Mutating a minibinder against a C2 domain-containing protein

A tryptophan on a loop of the target, a C2 domain-containing protein, offers its broad indole ring to a 78-residue minibinder. Every structure described here, and every gain, loss or tie in binding, is a computational estimate rather than a measurement.

Target sequence: MFSLCYLPTAGRLTITMIKARNLKAMDITGASDPYVKVSLMCEGRRLKKRKTSTKRNTLNPLYNEAIVFDVPPENINQISLLIAVMDYDRVGHNEVIGVCRVGNEAESLGRDHWNEMLTYPRKPIAHWHPLMEVWANYYYY

Starting binder sequence: PVNLSDVLPDEYQPVLDRKQAEMARMSPAERRRFFETVRQAEARRGGGRRLTDRERVETLDRELNRLGDPEFRAFLAQ

A model of the two together, with the target as the first chain:
Amino acid sequence: MFSLCYLPTAGRLTITMIKARNLKAMDITGASDPYVKVSLMCEGRRLKKRKTSTKRNTLNPLYNEAIVFDVPPENINQISLLIAVMDYDRVGHNEVIGVCRVGNEAESLGRDHWNEMLTYPRKPIAHWHPLMEVWANYYYY
Amino acid sequence: PVNLSDVLPDEYQPVLDRKQAEMARMSPAERRRFFETVRQAEARRGGGRRLTDRERVETLDRELNRLGDPEFRAFLAQ
């Protein structure tokens, strides 16, 4: 669950990572150390990335952490956010738990949430988003 | 569709860059055959278990390295 808020006069895009639920465990202990990576995308290119704090040993993390991007109103229609929930591994390799996207070219809820944000500026609007497998279409691209 | 290079950790970027470059040189049929070899290598490695992102990237890297073998390239081109 995250909220979106856009301030057109300031050119301020805020995504607030509220919480996640029922995350997939990435090891046999049934636990993960989740953090959220948010990438500001423009026309297929990543312009910036930001991340939340890492929560330890939970599949139901509570964040309530705001991430702010400077996005001028002339550019907002070319922007999307890529949200990746990561499992932190201190010793080795971070793993992707799942992904979702918001923006004009996103599917269904990701597009509808983005359009709602643009329609009702200066108001944080929250929704639950399902996480998708990162490797689902890999063999075609 | 989500691009793996936008999601996976930055340390995997060299393998993903090479994959992209090699895919650009292949026909659609060659890409299909190449990725079939990747799926088969993943199946052998995992034995029914789901692979980690690291294991999948390592498997991809090994299959990309096979493109230096002329016999493998001939197999893909058939």
């Amino acid at each position: 669950m995250f909220s979106l808020c856009y301030l057109p006069t300031a050119g301020r895009l805020t995504i607030t990572m509220i919480k996640a639920r029922n995350l997939k465990a990435m090891d046999i202990t049934g636990a993960s150390d989740p953090y959220v990576k948010v990438s500001l995308m423009c026309e297929g290119r990543r312009l910036k990335k930001r991340k939340t704090s890492t929560k330890r040993n939970t599949l139901n993390p509570l964040y309530n952490e705001a991430i702010v991007f400077d996005v001028p109103p002339e550019n907002i229609n070319q922007i999307s956010l890529l949200i990746a929930v990561m499992d932190y591994d201190r010793v080795g390799h971070n793993e992707v738990i799942g992904v979702c996207r918001v923006g004009n070219e996103a599917e269904s809820l990701g597009r509808d949430h983005w359009n709602e944000m643009l329609t009702y500026p200066r108001k944080p609007i929250a929704h639950w988003h399902p996480l998708m497998e990162v490797w689902a279409n890999y063999y075609y691209y | 569709p989500v691009n793996l290079s936008d999601v996976l950790p930055d340390e995997y970027q060299p393998v993903l860059d090479r994959k992209q470059a090699e895919m650009a040189r292949m026909s659609p049929a060659e890409r299909r055959r190449f990725f079939e070899t990747v799926r088969q290598a993943e199946a052998r490695r995992g034995g029914g278990r789901r692979l980690t992102d690291r294991e999948r990237v390592e498997t991809l890297d090994r299959e990309l390295n096979r493109l230096g073998d002329p016999e493998f390239r001939a197999f893909l081109a058939q």

That tryptophan is Trp135, and the target's Tyr138 and Tyr139 follow it on a helix. The site also includes a loop bearing His93 and strands bearing Leu82, Glu95, Val96 and Val99. The binder meets this surface with its N-terminal loop, three helices and the loop leading into the third. Each mutant is made from the running best and compared with it.

Mutant 1. Histidine goes in place of Asp53, in the binder's third helix. The aspartate hydrogen-bonds to the target's Trp135 and Val96 backbone, and lies against Glu95, making a backbone hydrogen bond despite their like charges. The predicted consequence of this mutation is that binding worsens sharply. The binder can no longer be placed reliably, perhaps because a bulkier ring cannot reproduce the aspartate's hydrogen bonds. Asp53 stays.

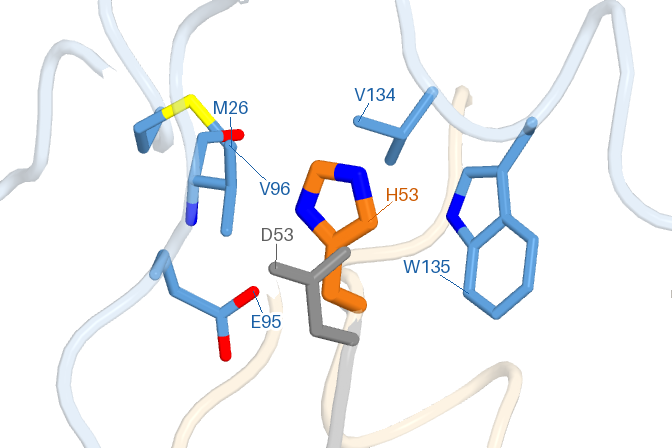
Histidine (orange) in place of Asp53 (gray), with target residues in blue, including Glu95, Val96 and Trp135. The close-ups each come from a single predicted structure, whose polar contacts are dashed; the discussion ignores those that don't recur across predictions.

Mutant 2. The binder's second helix takes leucine in place of Val38, which grazes the target's Tyr139. This variant is expected to keep roughly the affinity of the running best. Leucine brushes Tyr138 instead, apparently trading one marginal contact for another, and is not kept.

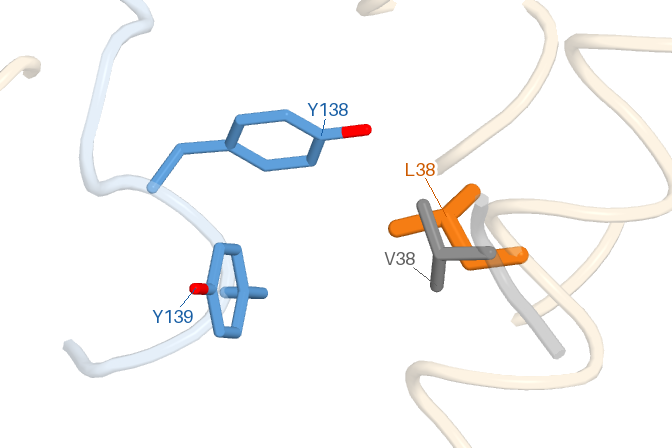
Leucine in place of Val38, beside the target's Tyr138 and Tyr139.

Mutant 3. Lys19, in the binder's first helix, rests against the target's Tyr138. Arginine in its place has essentially no effect on predicted binding. It preserves that contact and adds hydrogen bonds to the backbone of the target's Tyr138 and Tyr141. Such bonds may only repay the cost of displacing water. Lysine stays.

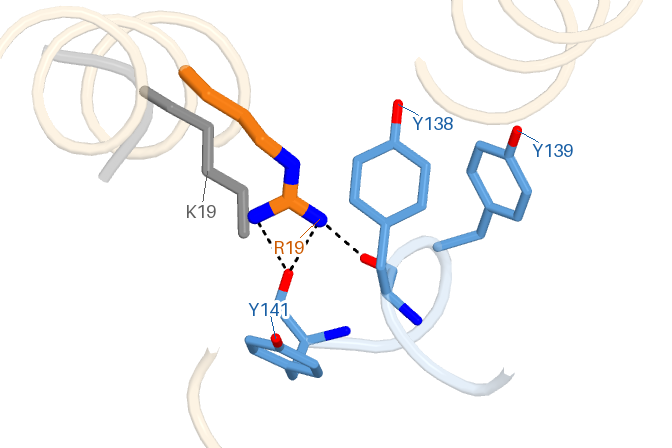
Arginine in place of Lys19, with the target's Tyr138, Tyr139 and Tyr141.

Mutant 4. The binder's Glu42, in the second helix, hydrogen-bonds to the target's Tyr139, while Asp53 engages the target's Glu95, Val96 and Trp135. Were the binder to take on phenylalanine in place of Glu42 and lysine in place of Asp53, the predicted result would be a large loss of binding. No trustworthy arrangement of the complex emerges. Losing Asp53 could suffice, given mutant 1, but the two effects cannot be separated. Both mutations are dropped.

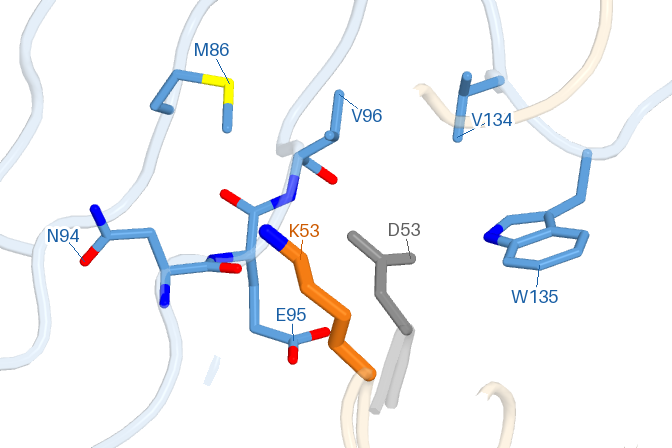
Lysine in place of Asp53, overlaid on the earlier design's pose near the target's Glu95, Val96 and Trp135.

Mutant 5. Histidine goes in place of Arg54, a third-helix binder residue that leans on the target's His93 and makes a backbone hydrogen bond to Glu95. The change helps predicted binding. Histidine retains both contacts and adds a hydrogen bond to His93, a plausible source of the gain, since its compact ring can donate or accept one. Elsewhere, the binder's Arg39 loses contact with the target's Tyr139. This mutant becomes the running best.

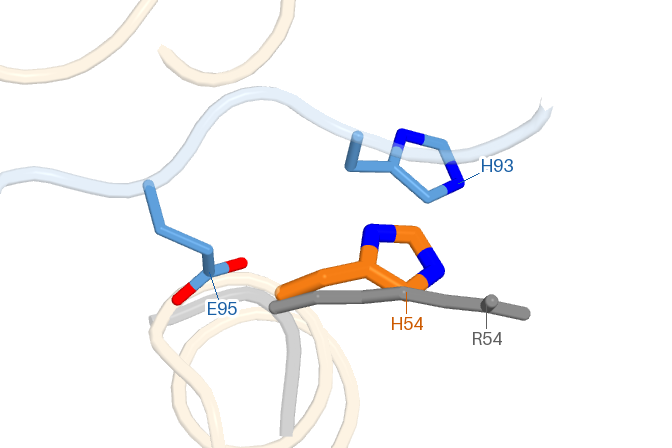
Histidine in place of Arg54, with the target's His93 and Glu95.

Mutant 6. Arginine in place of the binder's Phe35, which lies against the target's Tyr139 from the second helix, is predicted to bind on par with the running best. Arginine also lies against Tyr139, suggesting that its long chain and flat tip can stand in for an aromatic ring here. Phenylalanine stays.

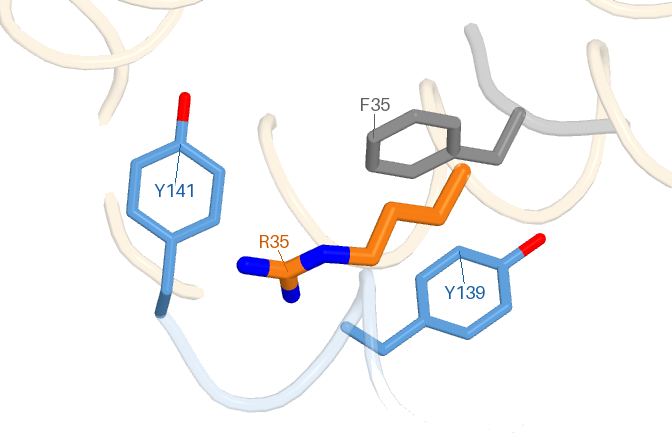
Arginine in place of Phe35, near the target's Tyr139 and Tyr141.

Mutant 7. Here it is serine in place of the binder's Glu42, a hydrogen-bond partner of the target's Tyr139, whose consequences are computed: binding holds. Serine makes no lasting target contact, and the binder's Leu4 loses touch with the target's Val134. The bond to Tyr139 therefore seems dispensable in this setting. Serine is not carried forward.

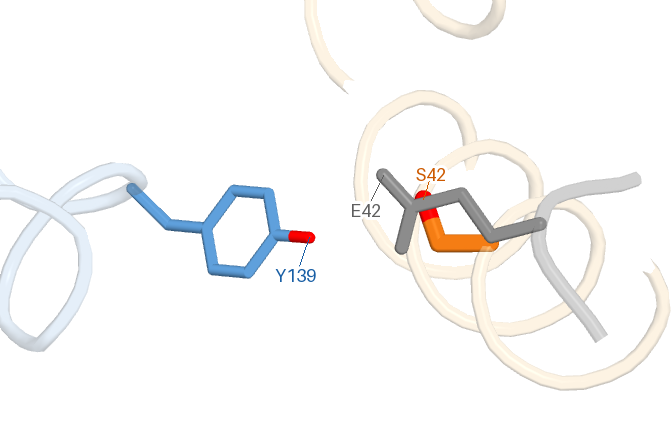
Serine in place of Glu42, with the target's Tyr139.

Mutant 8. Arginine goes in place of the binder's Asp53, which bonds to the target's Glu95, Val96 and Trp135. This variant is expected to lose much of its affinity. Its position on the target becomes uncertain. A positive charge might seem a natural match for Glu95, but histidine, lysine and arginine are all larger than aspartate and lack its carboxylate, so fit and hydrogen bonding probably outweigh charge pairing. Asp53 stays.

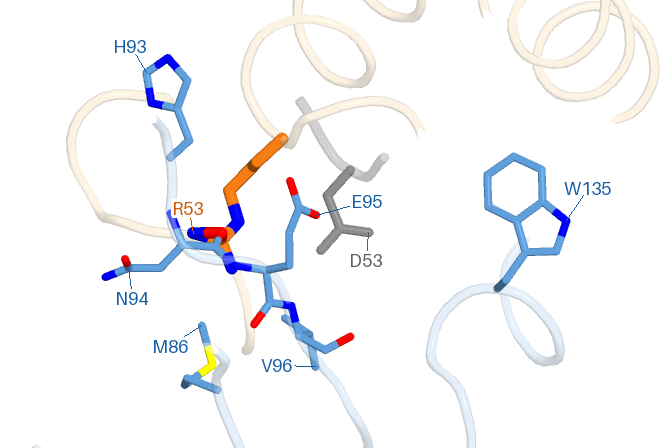
Arginine in place of Asp53, among target residues including Glu95, Val96 and Trp135.

Mutant 9. Leu16, in the binder's first helix, has no consistent contact with the target. Phenylalanine in its place improves predicted binding. The ring only just reaches the target's Trp135, too little contact to explain the gain fully. It may fill space beside the indole or steady the binder's own fold. Phe16 joins the running best.

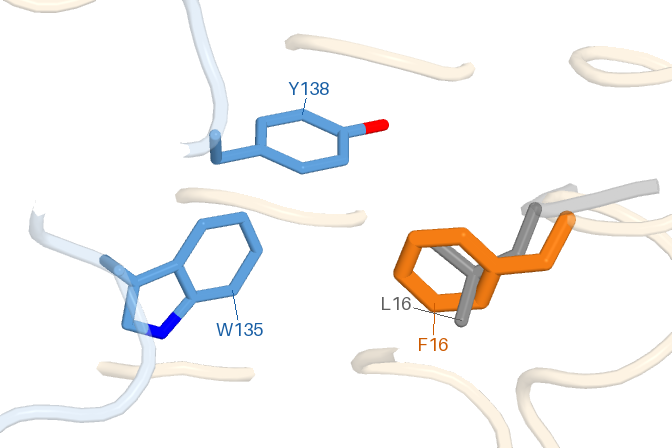
Phenylalanine in place of Leu16, with the target's Trp135 and Tyr138.

Mutant 10. The binder's Ala21, also in the first helix, makes no lasting target contact. Were the binder to take on arginine in its place, the expected result would be no real change in binding. Arginine finds no partner either, probably because it lies away from the interface, although the binder's Lys19 gains a hydrogen bond to the target's Tyr138. Alanine stays.

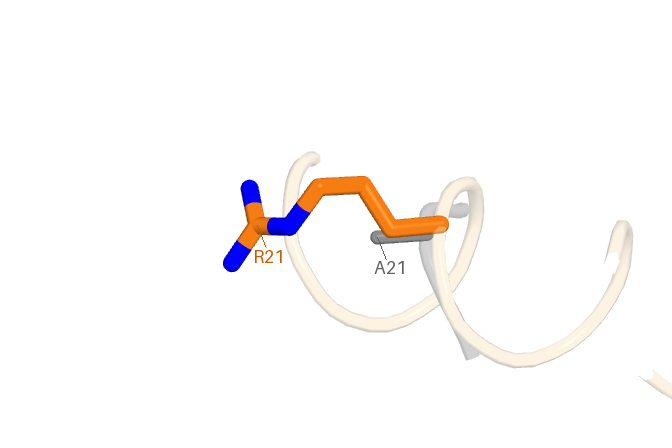
Arginine in place of Ala21, with no target residue close enough to draw.

Mutant 11. Methionine goes in place of Tyr12, a first-helix binder residue that skims the target's His93. The change badly hurts predicted binding. Methionine skims His93 too, so the contacts do not explain the loss. The tyrosine may support the binder's own structure, and it is retained.

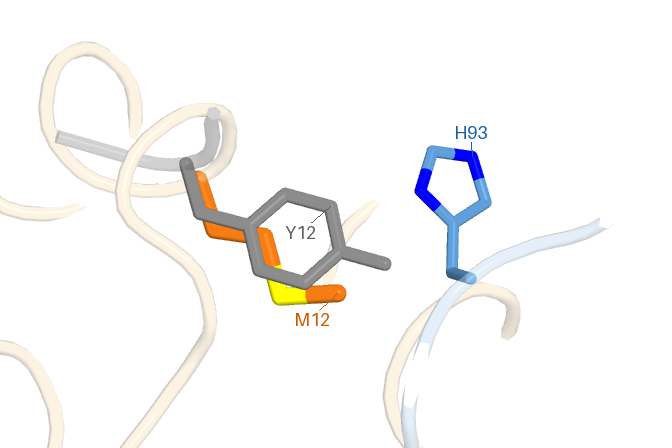
Methionine in place of Tyr12, beside the target's His93.

Mutant 12. In the binder's N-terminal loop, Pro1 grazes the target's Arg101, while Asp6 rests on the target's Met41 and makes a backbone hydrogen bond to Arg46. With leucine in place of Pro1 and glycine in place of Asp6, the prediction is a far poorer binder than the running best. Leu1 merely brushes the target's Tyr138 and Tyr141, and Gly6 has only faint contacts with Lys37, Ser39, Arg46 and Leu82. Trading a rigid proline away and adding a flexible glycine may loosen the loop. Neither mutation is tested alone, and neither is kept.

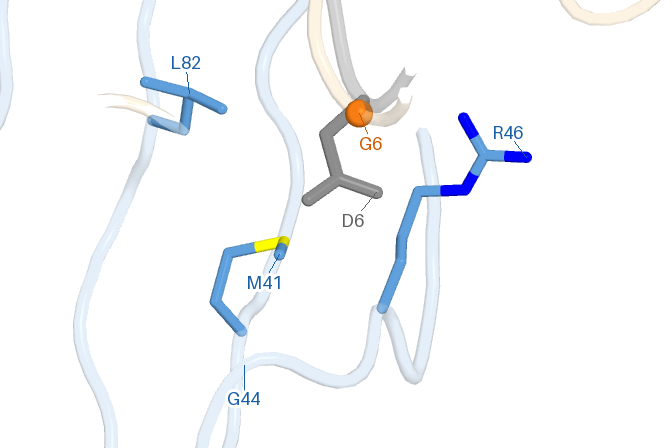
Glycine in place of Asp6, with the target's Met41, Gly44, Arg46 and Leu82.

Mutant 13. The binder takes threonine in place of Leu4, a loop residue nestled against the target's Val134 and Trp135, and glutamine in place of Arg39, a second-helix residue now without a steady partner. The computed consequence of this pair is that binding improves. Thr4 keeps both contacts and hydrogen-bonds to the Val134 backbone, while Gln39 settles against the target's Tyr139. The binder's Val2 gains contact with the target's Val99 and Arg101, and Phe16 with Trp135, though Asp6 loses its bond to Arg46. Threonine's methyl and hydroxyl plausibly suit a greasy patch with exposed backbone, but either mutation could be responsible. Both enter the running best.

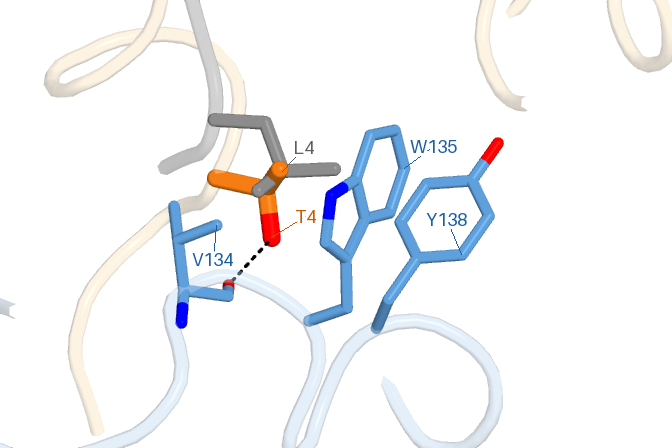
Threonine in place of Leu4, with the target's Val134, Trp135 and Tyr138.

Mutant 14. The binder's Pro9, just before the first helix, sits against the target's Met86 and Asn94, and its Gln39 against Tyr139. The variant with leucine in place of Pro9 and asparagine in place of Gln39 is expected to lose a great deal of affinity. No dependable pose remains to show why. Proline may fix the backbone at the helix entrance, but the shorter amide at position 39 could also contribute. Both mutations are discarded.

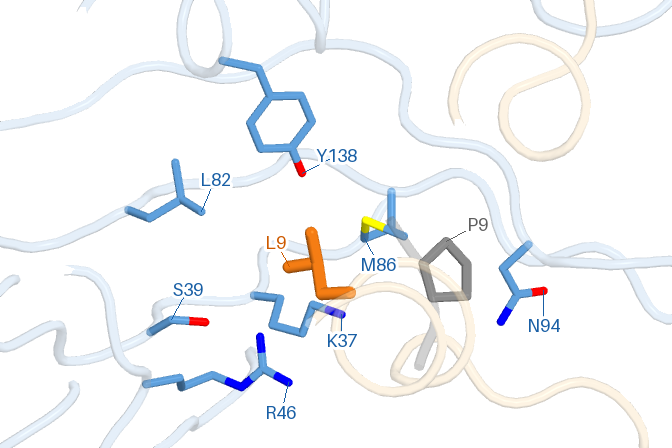
Leucine in place of Pro9, with target residues including Met86 and Asn94.

Mutant 15. The binder's Gln39 touches the target's Tyr139, and its His54 bonds to the target's His93 and Glu95. Arginine in place of each weakens predicted binding. Arg39 still touches Tyr139, and Arg54 keeps its neighbours but lacks the hydrogen bond to His93. The binder's Asp53 gains packing against the target's Trp135, while Asp6 parts from Met41. The missing bond is a likely contributor, in line with mutant 5, though position 39 may share the blame. The running best stands.

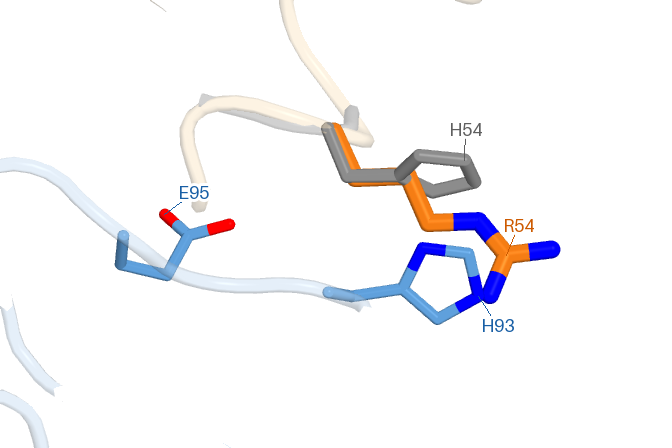
Arginine in place of His54, with the target's His93 and Glu95.

Mutant 16. Glu11, in the binder's first helix, hydrogen-bonds to the target's His93. Were the binder to take on aspartate in its place, the modelled result would be a severe loss of binding. The complex has no reliable geometry. Since the charge is unchanged, the cause may be aspartate's shorter reach or its lower tendency to form a helix. Glu11 stays.

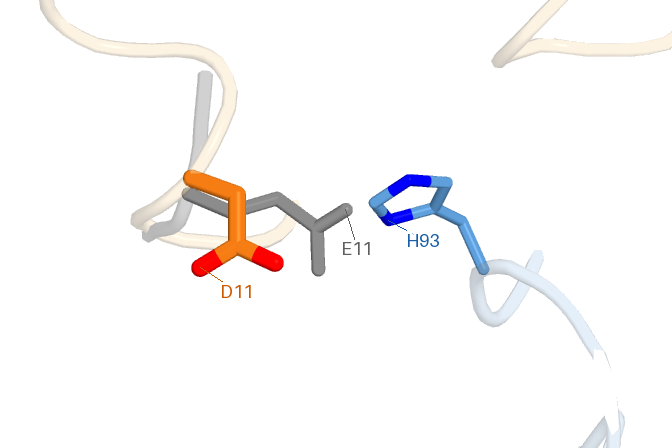
Aspartate in place of Glu11, beside the target's His93.

Mutant 17. Valine goes in place of Arg56, which extends from the binder's third helix to lie against the target's Trp135 and hydrogen-bond to Tyr139. The change greatly hurts predicted binding. Valine touches Trp135 and Tyr138, and the binder's Leu60 also meets Tyr138, but the bond to Tyr139 is gone. The binder's Val2 and Thr4 also lose their packing against the target's Val99 and Val134, respectively. A short nonpolar side chain apparently cannot replace arginine's reach and polar tip, and Arg56 stays.

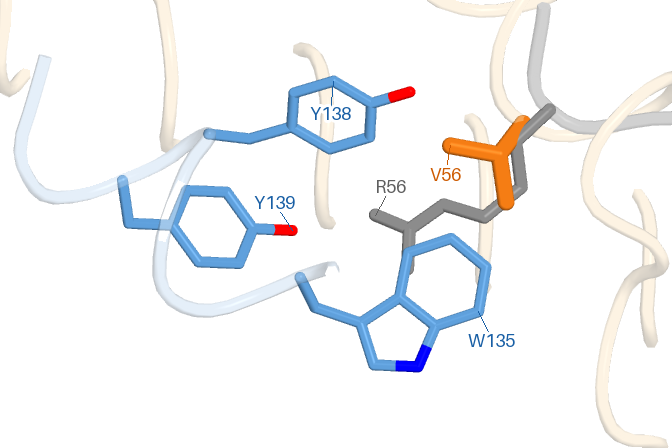
Valine in place of Arg56, with the target's Trp135, Tyr138 and Tyr139.

Mutant 18. Glutamine in place of the binder's Glu42, which still hydrogen-bonds to the target's Tyr139, is predicted to give a poorer binder than the running best. Glutamine has no persistent target contact. Yet serine gives up the same bond without a predicted penalty in mutant 7, so that loss alone is an incomplete explanation. The side chain itself or the intervening mutations may matter. Glu42 stays.

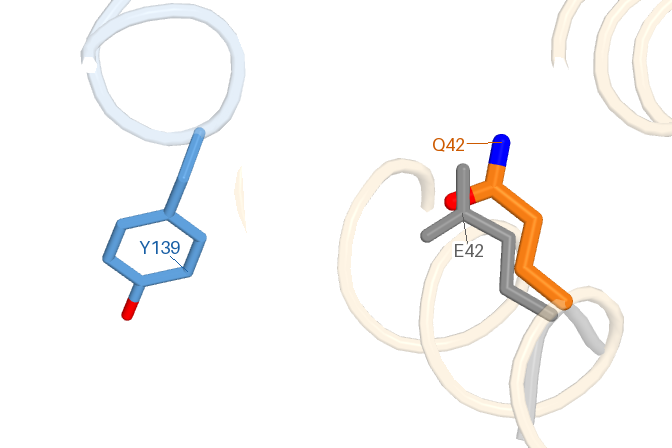
Glutamine in place of Glu42, with the target's Tyr139.

The best design overall is mutant 13, with threonine in place of Leu4, phenylalanine in place of Leu16, glutamine in place of Arg39 and histidine in place of Arg54. It is predicted to bind far better than the starting design, and its interface is modelled with confidence.

Final binder sequence: PVNTSDVLPDEYQPVFDRKQAEMARMSPAERRRFFETVQQAEARRGGGRRLTDHERVETLDRELNRLGDPEFRAFLAQ

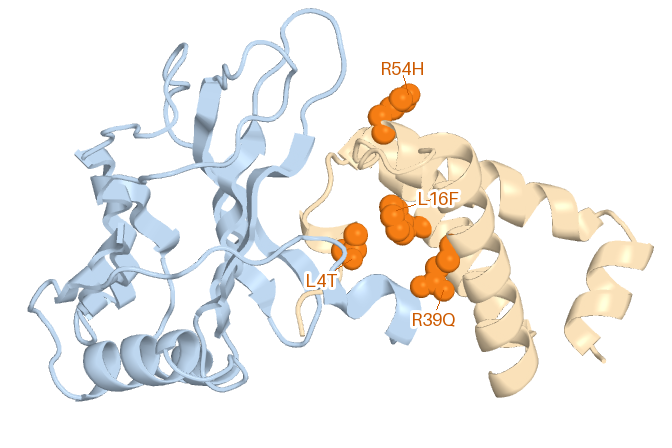
The whole final complex, with the target pale blue, the binder pale orange and the side chains that differ from the start as orange spheres.

The predictions favor a binder that surrounds the target's Trp135 with both nonpolar surface and well-placed hydrogen bonds. On the binder, that means a short carboxylate at position 53, the reach and polar tip of arginine at 56, and an aromatic ring at 16, with Leu8 and Val57 completing the cover. Facing the target's His93, they favor hydrogen-bonding partners: histidine at 54 and glutamate at 11.

In the binder's N-terminal region, the favored design lays Val2 and Val7 over the target's Leu82 and Val99, sets Pro9 against Met86, and pairs Asp10 with the positive Arg46 and Lys49. The binder's Thr4 and Gln39 are favored as a pair, while positions 19, 21, 35 and 38 tolerate the replacements tried.

The predictions argue against larger or positively charged residues at binder position 53, shortening Glu11 or Arg56, methionine at 12 and, less strongly, glutamine at 42. They also counsel caution in replacing the loop's prolines or adding glycine there, although that evidence comes only from paired mutations.